# Designing a minibinder for UDP-N-acetylglucosamine acyltransferase

The target is UDP-N-acetylglucosamine acyltransferase from Microbacteriaceae.

Target sequence: MELAGRGVTIGNRNVIREYAQIHQGWKSTTAVGDDAFIMNQVYVAHDCTLGDGVTLASSVLLAGHVTVGTNANLGLGTSVHQGRYIGASAMVGMSSVVTRDIPPFAKAYGSPARVVGANVVGMRRGGIVEEAVVALSALYESDDGPEALSGFSQTDGISEAVIAWQERHGPVESTIG

Starting binder: FRLFVDVEEDEEKFDVDIKVEFDYEGMSEKEKMEANFEAMNAIQDIMDAAPEEADGRTLDVNV

Backbone model:
């Protein structure tokens, strides 16, 4: 049994509040980027990766191996199942339970969480041009969720997030354990 | 929903305490969901402004 952990890295200008717990990784380093808000009693389990600018509101619980994309916003009391991927600039409503990956720029809500639209406010906050905001909003109103996003291209300000999603959710299931 | 924002500051610290109050009486599930997201957006605006308002002081944000 390997006994040595791989530690924790935490970037700059983060706000980390009372009773937040951040556990080291065993397969990788648990990582927190820059400019995050990690509020009271947040639990970040082993091997998580948190991008820059994420907001984890009070009592958010991340199981192991969770990835939270840049500028994602997880509301108070939300829990995320092991290995889930929260796409960049996704917004997850308070008290949600995330059992499936959330695509970038999505709004998701409920227990289990379901995509209910595009995170229009977050996209505008991030300087995403209105044409792209309209296009993503229309996409998330369609029935084709992750698959429709995999065909989406050539949009300013969102390409990296979309490419990252496509690499995980291509035409075939991209990730096993 | 209603937000209550309390700011406590001096030369060394800048503390923001945000409380949100929901009154769900008479709301549909869709209305509750929309209020949920609206509250999150309002809180985020306050939290995003806090580092600049702290102007180098110790920042404490509580929600």
């Amino acid at each position: 049994m390997e006994l040595a952990g791989r530690g924790v890295t935490i970037g700059n200008r983060n706000v980390i509040r009372e009773y937040a717990q951040i556990h080291q990784g065993w397969k990788s380093t648990t990582a927190v980027g820059d400019d995050a808000f990690i509020m009271n009693q947040v639990y970040v389990a082993h091997d998580c990766t948190l991008g820059d600018g994420v907001t984890l509101a009070s009592s958010v619980l991340l199981a192991g191996h969770v990835t939270v994309g840049t500028n994602a916003n997880l509301g108070l009391g939300t829990s995320v199942h092991q290995g889930r991927y929260i796409g960049a600039s996704a917004m997850v409503g308070m008290s949600s339970v995330v059992t499936r990956d959330i695509p970038p720029f999505a709004k998701a809500y409920g227990s289990p969480a379901r995509v209910v639209g595009a995170n229009v406010v977050g996209m505008r906050r991030g300087g995403i041009v209105e044409e792209a905001v309209v296009a993503l909003s229309a996409l998330y109103e369609s029935d084709d969720g992750p698959e429709a996003l995999s065909g989406f291209s050539q949009t300013d300000g969102i390409s990296e997030a979309v490419i990252a999603w496509q690499e995980r959710h291509g035409p075939v299931e991209s990730t096993i354990g | 929903f209603r937000l209550f924002v309390d700011v406590e500051e001096d030369e060394e610290k800048f503390d923001v305490d945000i409380k949100v109050e929901f009154d769900y009486e008479g709301m549909s599930e869709k209305e509750k969901m929309e209020a949920n997201f609206e509250a999150m957006n309002a809180i985020q605006d306050i939290m995003d402004a806090a580092p600049e308002e702290a102007d180098g002081r110790t920042l404490d944000v509580n929600v």

All structures and binding effects described here are computed, and none has been measured.

## The binder's helix and the target's Met91–Val116 surface

What happens when the binder's helix takes Phe37Leu and Gln44Leu? The variant underperforms the starting design in silico. Originally, Phe37 rests against the target's Met91, Gly93, Lys107, Tyr109 and Val116, while Gln44 hydrogen-bonds to target Thr55 and Asn73. Leucine offers neither a ring nor a polar tip, but the variant cannot be placed reliably, and the two effects cannot be separated.

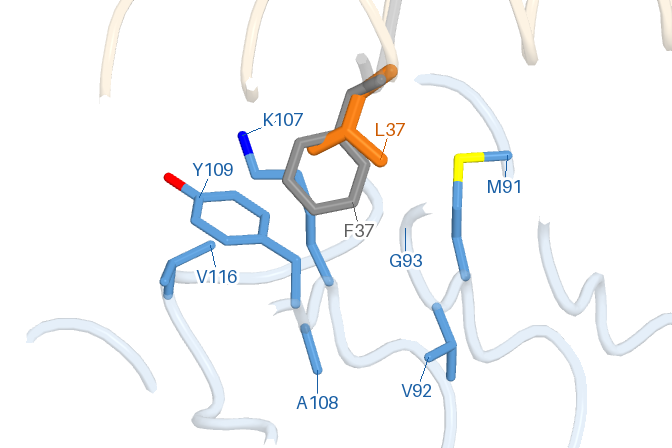
Phe37Leu near target Met91, Lys107 and Tyr109, with the old side chain gray, the new one orange and target residues blue. Here and below, any dashes link polar atoms that lie close in one sampled model; a bond that most other predictions lack is treated as absent in the text.

How do Phe37Val and Met40Phe in the helix fare with Leu59Tyr in the third strand? They are expected to reduce affinity sharply. The binder's flexible Met40 normally lies across target Asn73, Gly75 and Met91 through Met94, and Leu59 touches target Val15. Shrinking one side chain and enlarging two may spoil the fit, though no dependable model of the complex emerges.

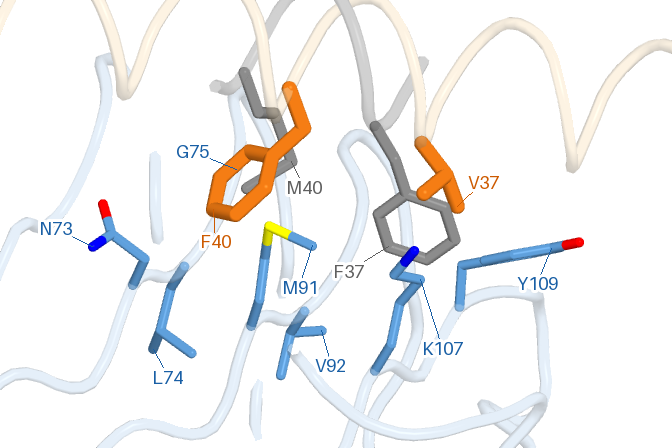
Met40Phe and Phe37Val beside target Asn73, Gly75, Met91 and Tyr109.

## Around the target's Arg17, Phe37 and Met94

What does Asn62Thr do near the end of the binder's third strand? Predicted affinity is essentially unchanged. Asparagine only grazes the target's Arg17, Met39 and Asn40, whereas threonine hydrogen-bonds to Arg17. Meanwhile the binder's Pro51 loses contact with target Phe37, which may cancel the gain. The starting design stays.

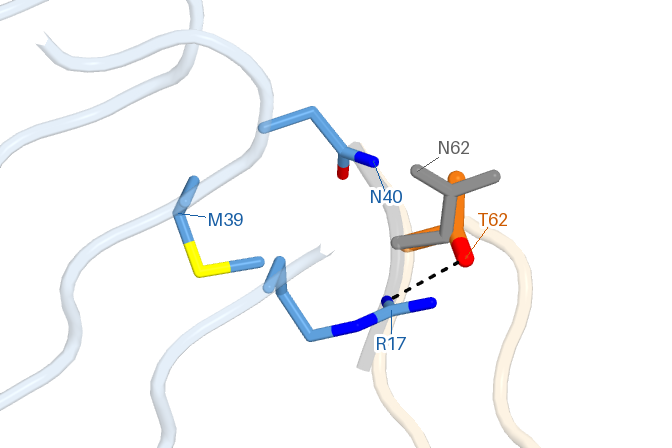
Asn62Thr beside target Arg17, Met39 and Asn40.

And Pro51Leu, late in the binder's helix? It outperforms the start in silico and becomes the best design so far. Both residues touch the target's Phe37, but leucine may cover that ring better, and it restores a backbone NH to the helix. The gain comes even though binder Gln44 loses its hydrogen bond to target Asn73.

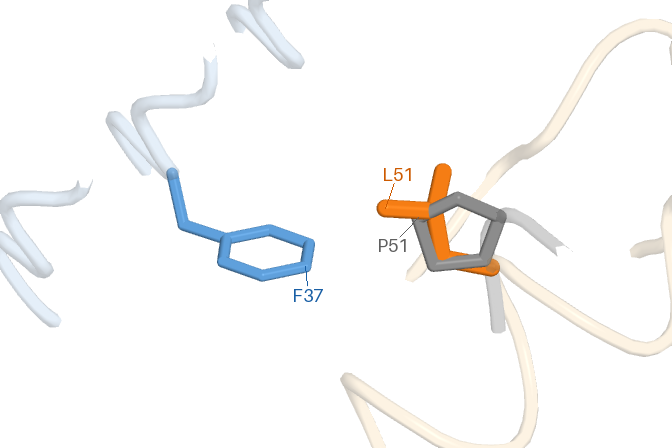
Pro51Leu next to the target's Phe37.

What follows from Phe22Val, in a binder loop? The variant performs about the same in silico and is not kept. Valine gives up the ring's contact with target Met94, while binder Gln44 regains its bond to target Asn73. Either the changes balance, or this ring contributes little.

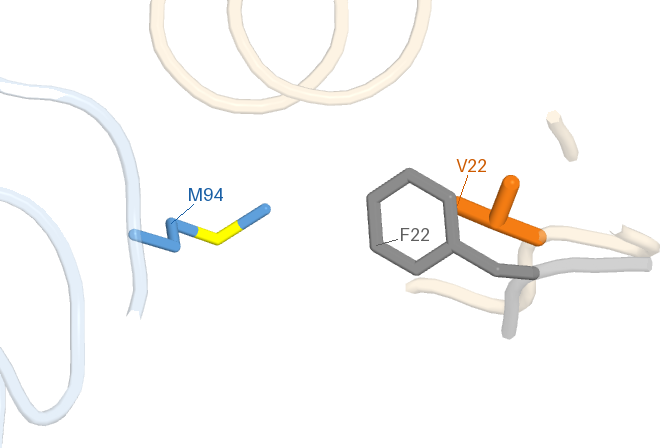
Phe22Val next to target Met94.

How does the binder respond to Arg2Ser, Asn41Asp and Asp60Lys together? Expected affinity hardly moves, and none is adopted. Position 2 lies off the interface. In the helix, Asp41 forms a salt bridge with target Arg125 but loses asparagine's contact with Met91. In the third strand, Lys60 swaps a salt bridge with target Arg17 for one with Glu18, and sits near Arg17's like charge. These trades may offset one another.

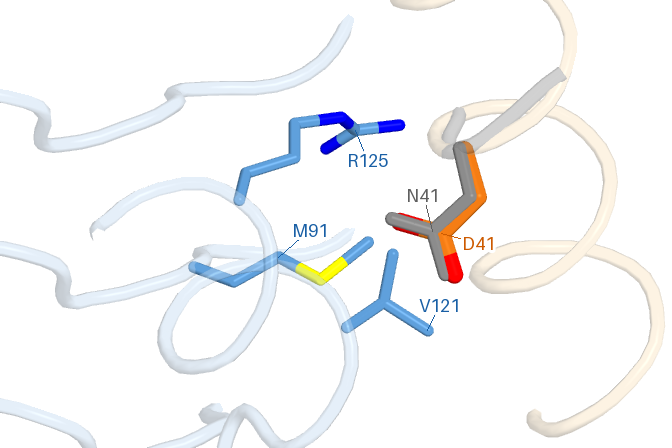
Asn41Asp among target Met91, Val121 and Arg125.

## The surface around the target's Met91 and Tyr109

What if the binder takes Phe37Asn alone? This step heavily underperforms the best design so far in silico, and gives no trustworthy bound structure. A small polar amide is probably a poor replacement for a broad ring lying against target Met91, Tyr109 and Val116.

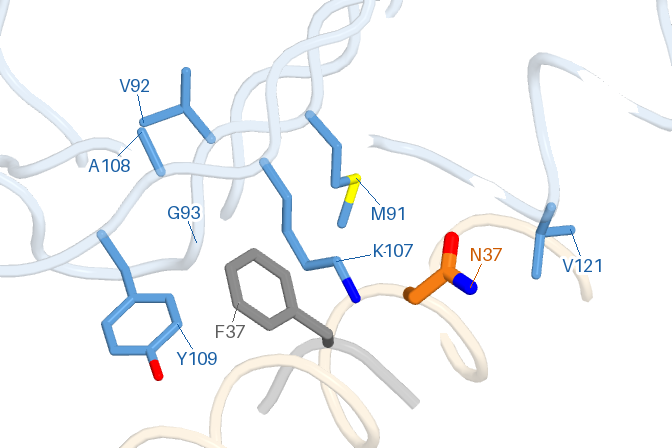
Phe37Asn facing target Met91, Lys107 and Tyr109.

What about Phe37Val paired with Met40Arg? A large reduction in affinity is expected, and the binder's placement is uncertain. Valine has little of the ring's reach, and arginine would bring a charge to the snug site by target Gly75 and Gly93. Either substitution could be responsible.

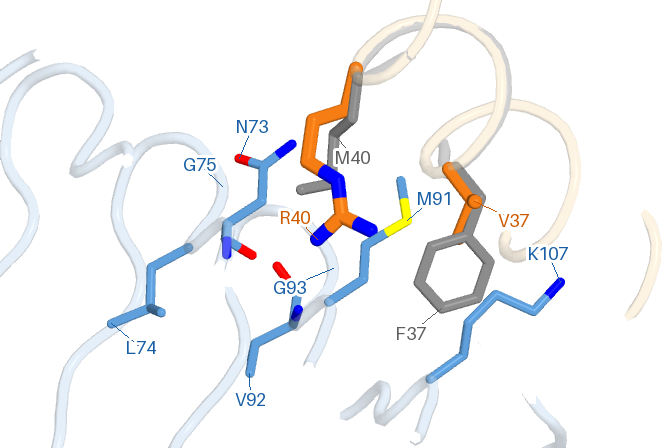
Met40Arg and Phe37Val near target Gly75, Met91 and Gly93, with the variant overlaid on the earlier design's pose.

How does Phe37Leu do by itself? It underperforms in silico. Leucine still touches target Met91, Gly93, Lys107 and Tyr109, but no longer Val116. The binder's Met33 also loses Val116 and its Phe22 loses target Met94, although its Glu34 gains a salt bridge to target Lys107. Hydrophobicity alone seems insufficient: the ring's size and flatness probably help seat the helix.

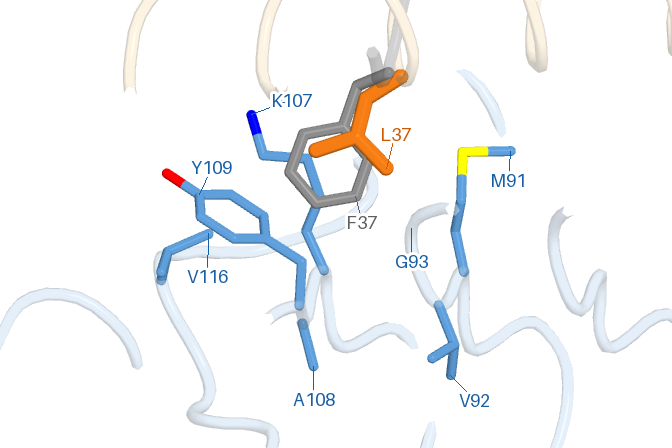
Phe37Leu against target Met91, Gly93, Tyr109 and Val116.

## The binder's strands and their neighbors

What comes of Val20Pro in the binder's second strand? It is expected to enhance affinity, and joins Leu51 in the best design so far. Valine has no lasting target contact, while proline meets target Leu76 and Met94. Binder Leu59 and Val61 now reach target Phe37, and Asn62 bonds to the backbone of target Asn40. Leu51's contact, Gln44's bond to target Thr55 and Asp60's salt bridge are lost. Proline's rigid ring may reposition the strands for better nonpolar packing.

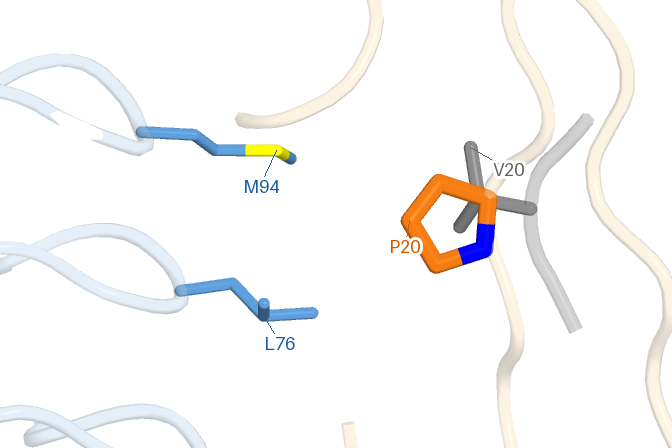
Val20Pro beside target Leu76 and Met94.

How do Pro20Ser, Met33Arg and Asn41Asp work together? The trio is expected to reduce affinity. Serine loses target Leu76 and Met94, while Arg33 keeps methionine's contacts with target Tyr109 and Val116. Asp41 gains a hydrogen bond involving backbone with target Arg125, but binder Asp48 loses its salt bridge there. Binder Leu59 and Val61 also leave target Phe37. Losing proline is a plausible cause, though this step does not isolate it.

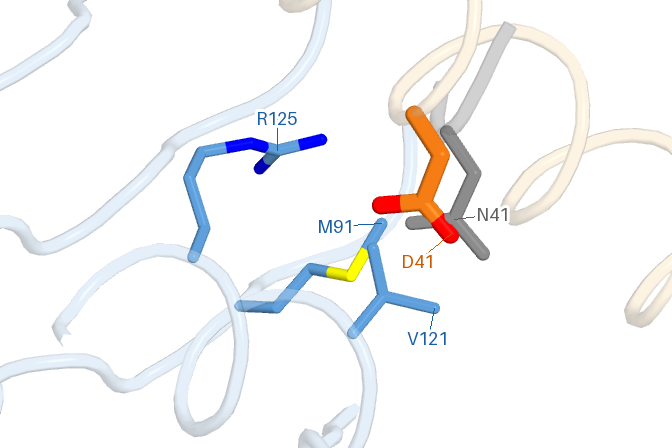
Asn41Asp near target Met91, Val121 and Arg125.

What happens with Ala54His, at the helix's end, plus Asn62Thr? The pair outperforms the best design so far in silico, and both are carried forward. Position 54 makes no sustained target contact with either side chain. Thr62 hydrogen-bonds to target Asn40 and Ser58, much as asparagine does, and adds contact with Arg17. Binder Leu51 returns to target Phe37, while Val61 loses its bond to target Arg17. Asn62Thr alone was neutral earlier, so the gain may depend on His54 or the newer background.

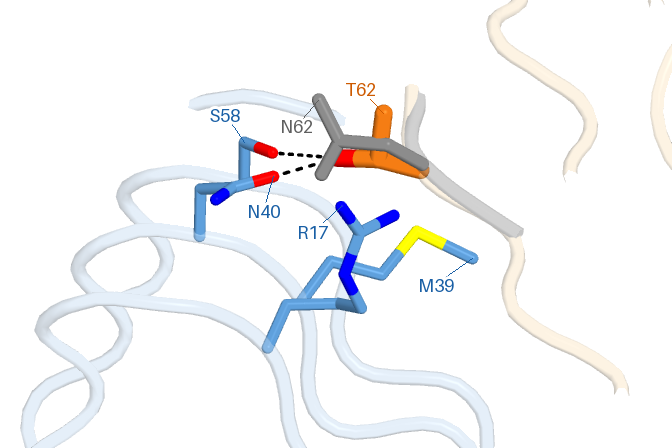
Asn62Thr among target Arg17, Met39, Asn40 and Ser58.

What does Asp60Lys do on its own? Affinity is predicted to fall. Both side chains lie against the target's Arg17, but lysine puts two positive charges close together. Binder Thr62 shifts to bond with Arg17, abandoning target Asn40 and Ser58. In this background, the repulsion or the rearranged bonds may account for the loss.

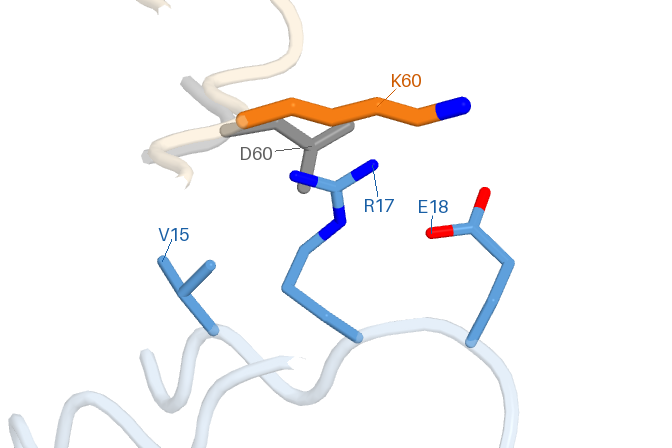
Asp60Lys near target Val15, Arg17 and Glu18.

## The helix face and the target's Arg17 loop

How does Phe37Leu combine with Asp60Lys? The variant underperforms by a wide margin in silico. Leucine keeps target Met91, Lys107 and Tyr109 but loses Gly93, Ala108 and Val116, and Lys60 sits by the like charge of target Arg17. Binder Pro20 also leaves target Met94. Each substitution has scored a predicted loss alone, so their costs may add up.

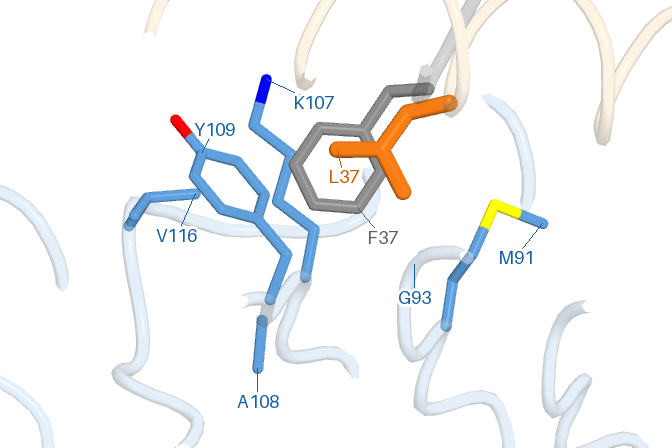
Phe37Leu beside target Met91, Ala108, Tyr109 and Val116.

And Phe37Leu with Gly56Asp, in the loop after the helix? Expected affinity drops steeply. Leucine sheds the same three contacts, and binder Pro20 and Phe22 both lose target Met94, despite new polar links to target Lys107 and Arg125. Position 56 stays clear of the target, although replacing a flexible glycine could strain the loop.

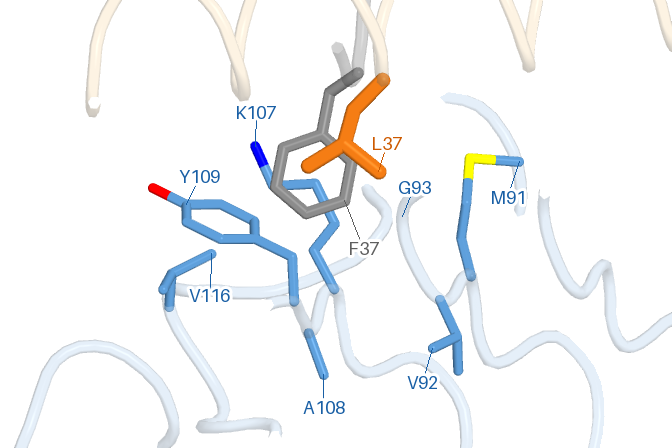
Phe37Leu facing target Met91, Gly93, Lys107 and Tyr109.

What is the effect of Met47Phe in the binder's helix? It is expected to reduce affinity greatly. Methionine touches the target's Phe37, Met39 and Thr55, whereas phenylalanine misses Met39. Binder Pro20 loses target Met94, and Leu59 loses target Phe37. A rigid ring probably cannot follow this surface as methionine does, and so disturbs the neighboring packing.

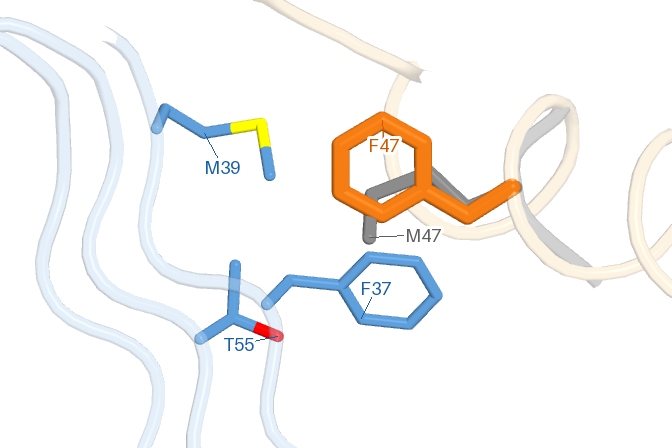
Met47Phe among target Phe37, Met39 and Thr55.

Where do Arg2Ser and Asp60Lys lead? Together they underperform in silico. Position 2 remains away from the target, and Lys60 forms a salt bridge with target Glu18 while staying near positive Arg17. Other polar links appear, but binder Pro20, Met47 and Leu59 lose target Met94, Met39 and Phe37, respectively. The lost packing may outweigh those gains.

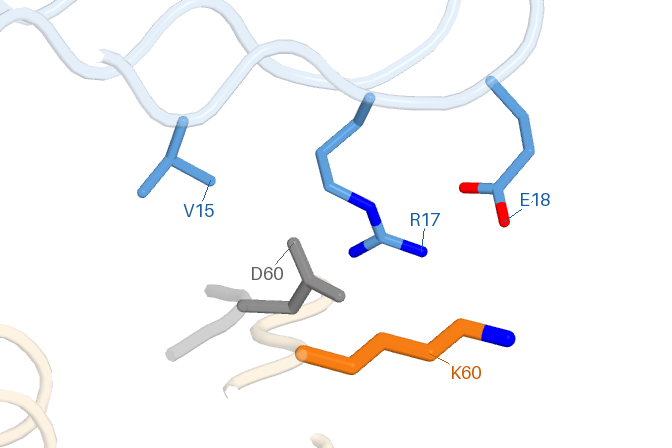
Asp60Lys with target Val15, Arg17 and Glu18.

How do Glu8Asp, Phe37Leu and Asp60Lys fare? They underperform badly in silico, with no reliable bound arrangement to inspect. Glu8, in the binder's first strand, has no regular target contact. The result resembles that of the other two substitutions together, so Glu8Asp need not be the cause.

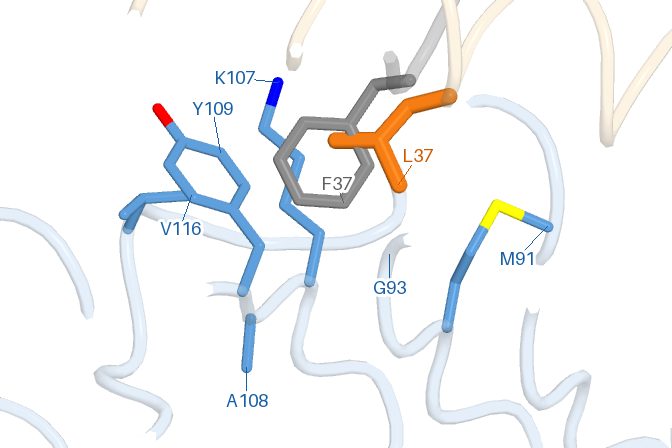
Phe37Leu near target Met91, Lys107, Tyr109 and Val116.

What about Lys13Thr in the second strand and Tyr24Phe in a loop, together with Asp60Lys? This combination is expected to enhance affinity, and all three are kept. Positions 13 and 24 make no persistent target contact before or after. Lys60 lies against target Arg17, as aspartate does, while binder Leu59 gains target Val15 and Val61 recovers its bond to Arg17. These contacts do not readily explain the gain, since Asp60Lys alone is unfavorable. The other two substitutions may act through the binder's fold.

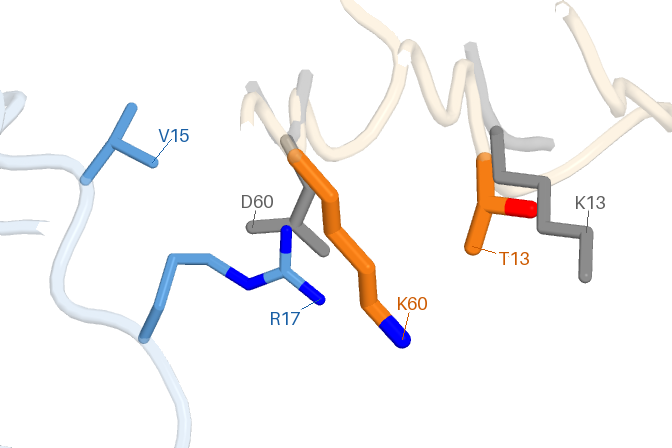
Asp60Lys and Lys13Thr, shown with target Val15 and Arg17.

## What this target wants from a binder

That last variant is the best overall. It carries Lys13Thr, Val20Pro, Tyr24Phe, Pro51Leu, Ala54His, Asp60Lys and Asn62Thr, has a confidently modelled interface, and far outperforms the start in silico.

Final binder: FRLFVDVEEDEETFDVDIKPEFDFEGMSEKEKMEANFEAMNAIQDIMDAALEEHDGRTLKVTV

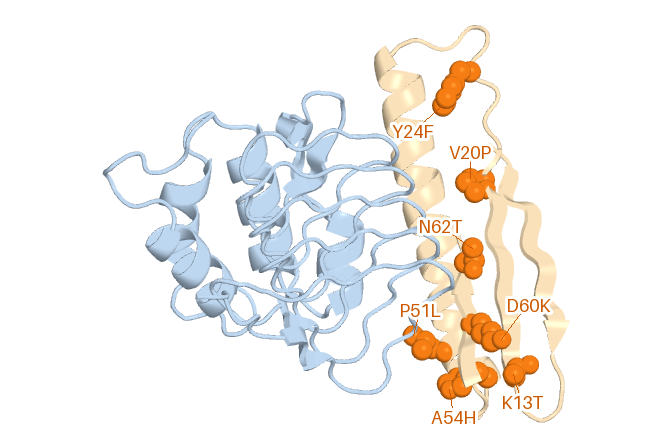
The final complex, with the target pale blue, the binder pale orange and side chains that differ from the start as orange spheres.

The predictions favor a largely nonpolar helix face. Binder position 37 calls for phenylalanine, spread over target Met91, Gly93, Tyr109 and Val116, and position 47 for a flexible methionine against target Phe37, Met39 and Thr55. Met40 also makes extensive contact, though it is never varied alone. Leucine at 51 and proline at 20 each improve predicted affinity, and they lie against target Phe37 and Met94, respectively.

Around this core, binder Asn36 bonds to the backbone of target Met94, and Asp48 pairs with target Arg125. The third strand supplies nonpolar Leu59 and Val61 for target Phe37, and a small polar residue at 62 for target Arg17 and Asn40. Lysine at 60 is favored only in company with Thr13 and Phe24.

The predictions argue against smaller or polar residues at binder position 37, phenylalanine at 47, and giving up nonpolar packing for an extra salt bridge.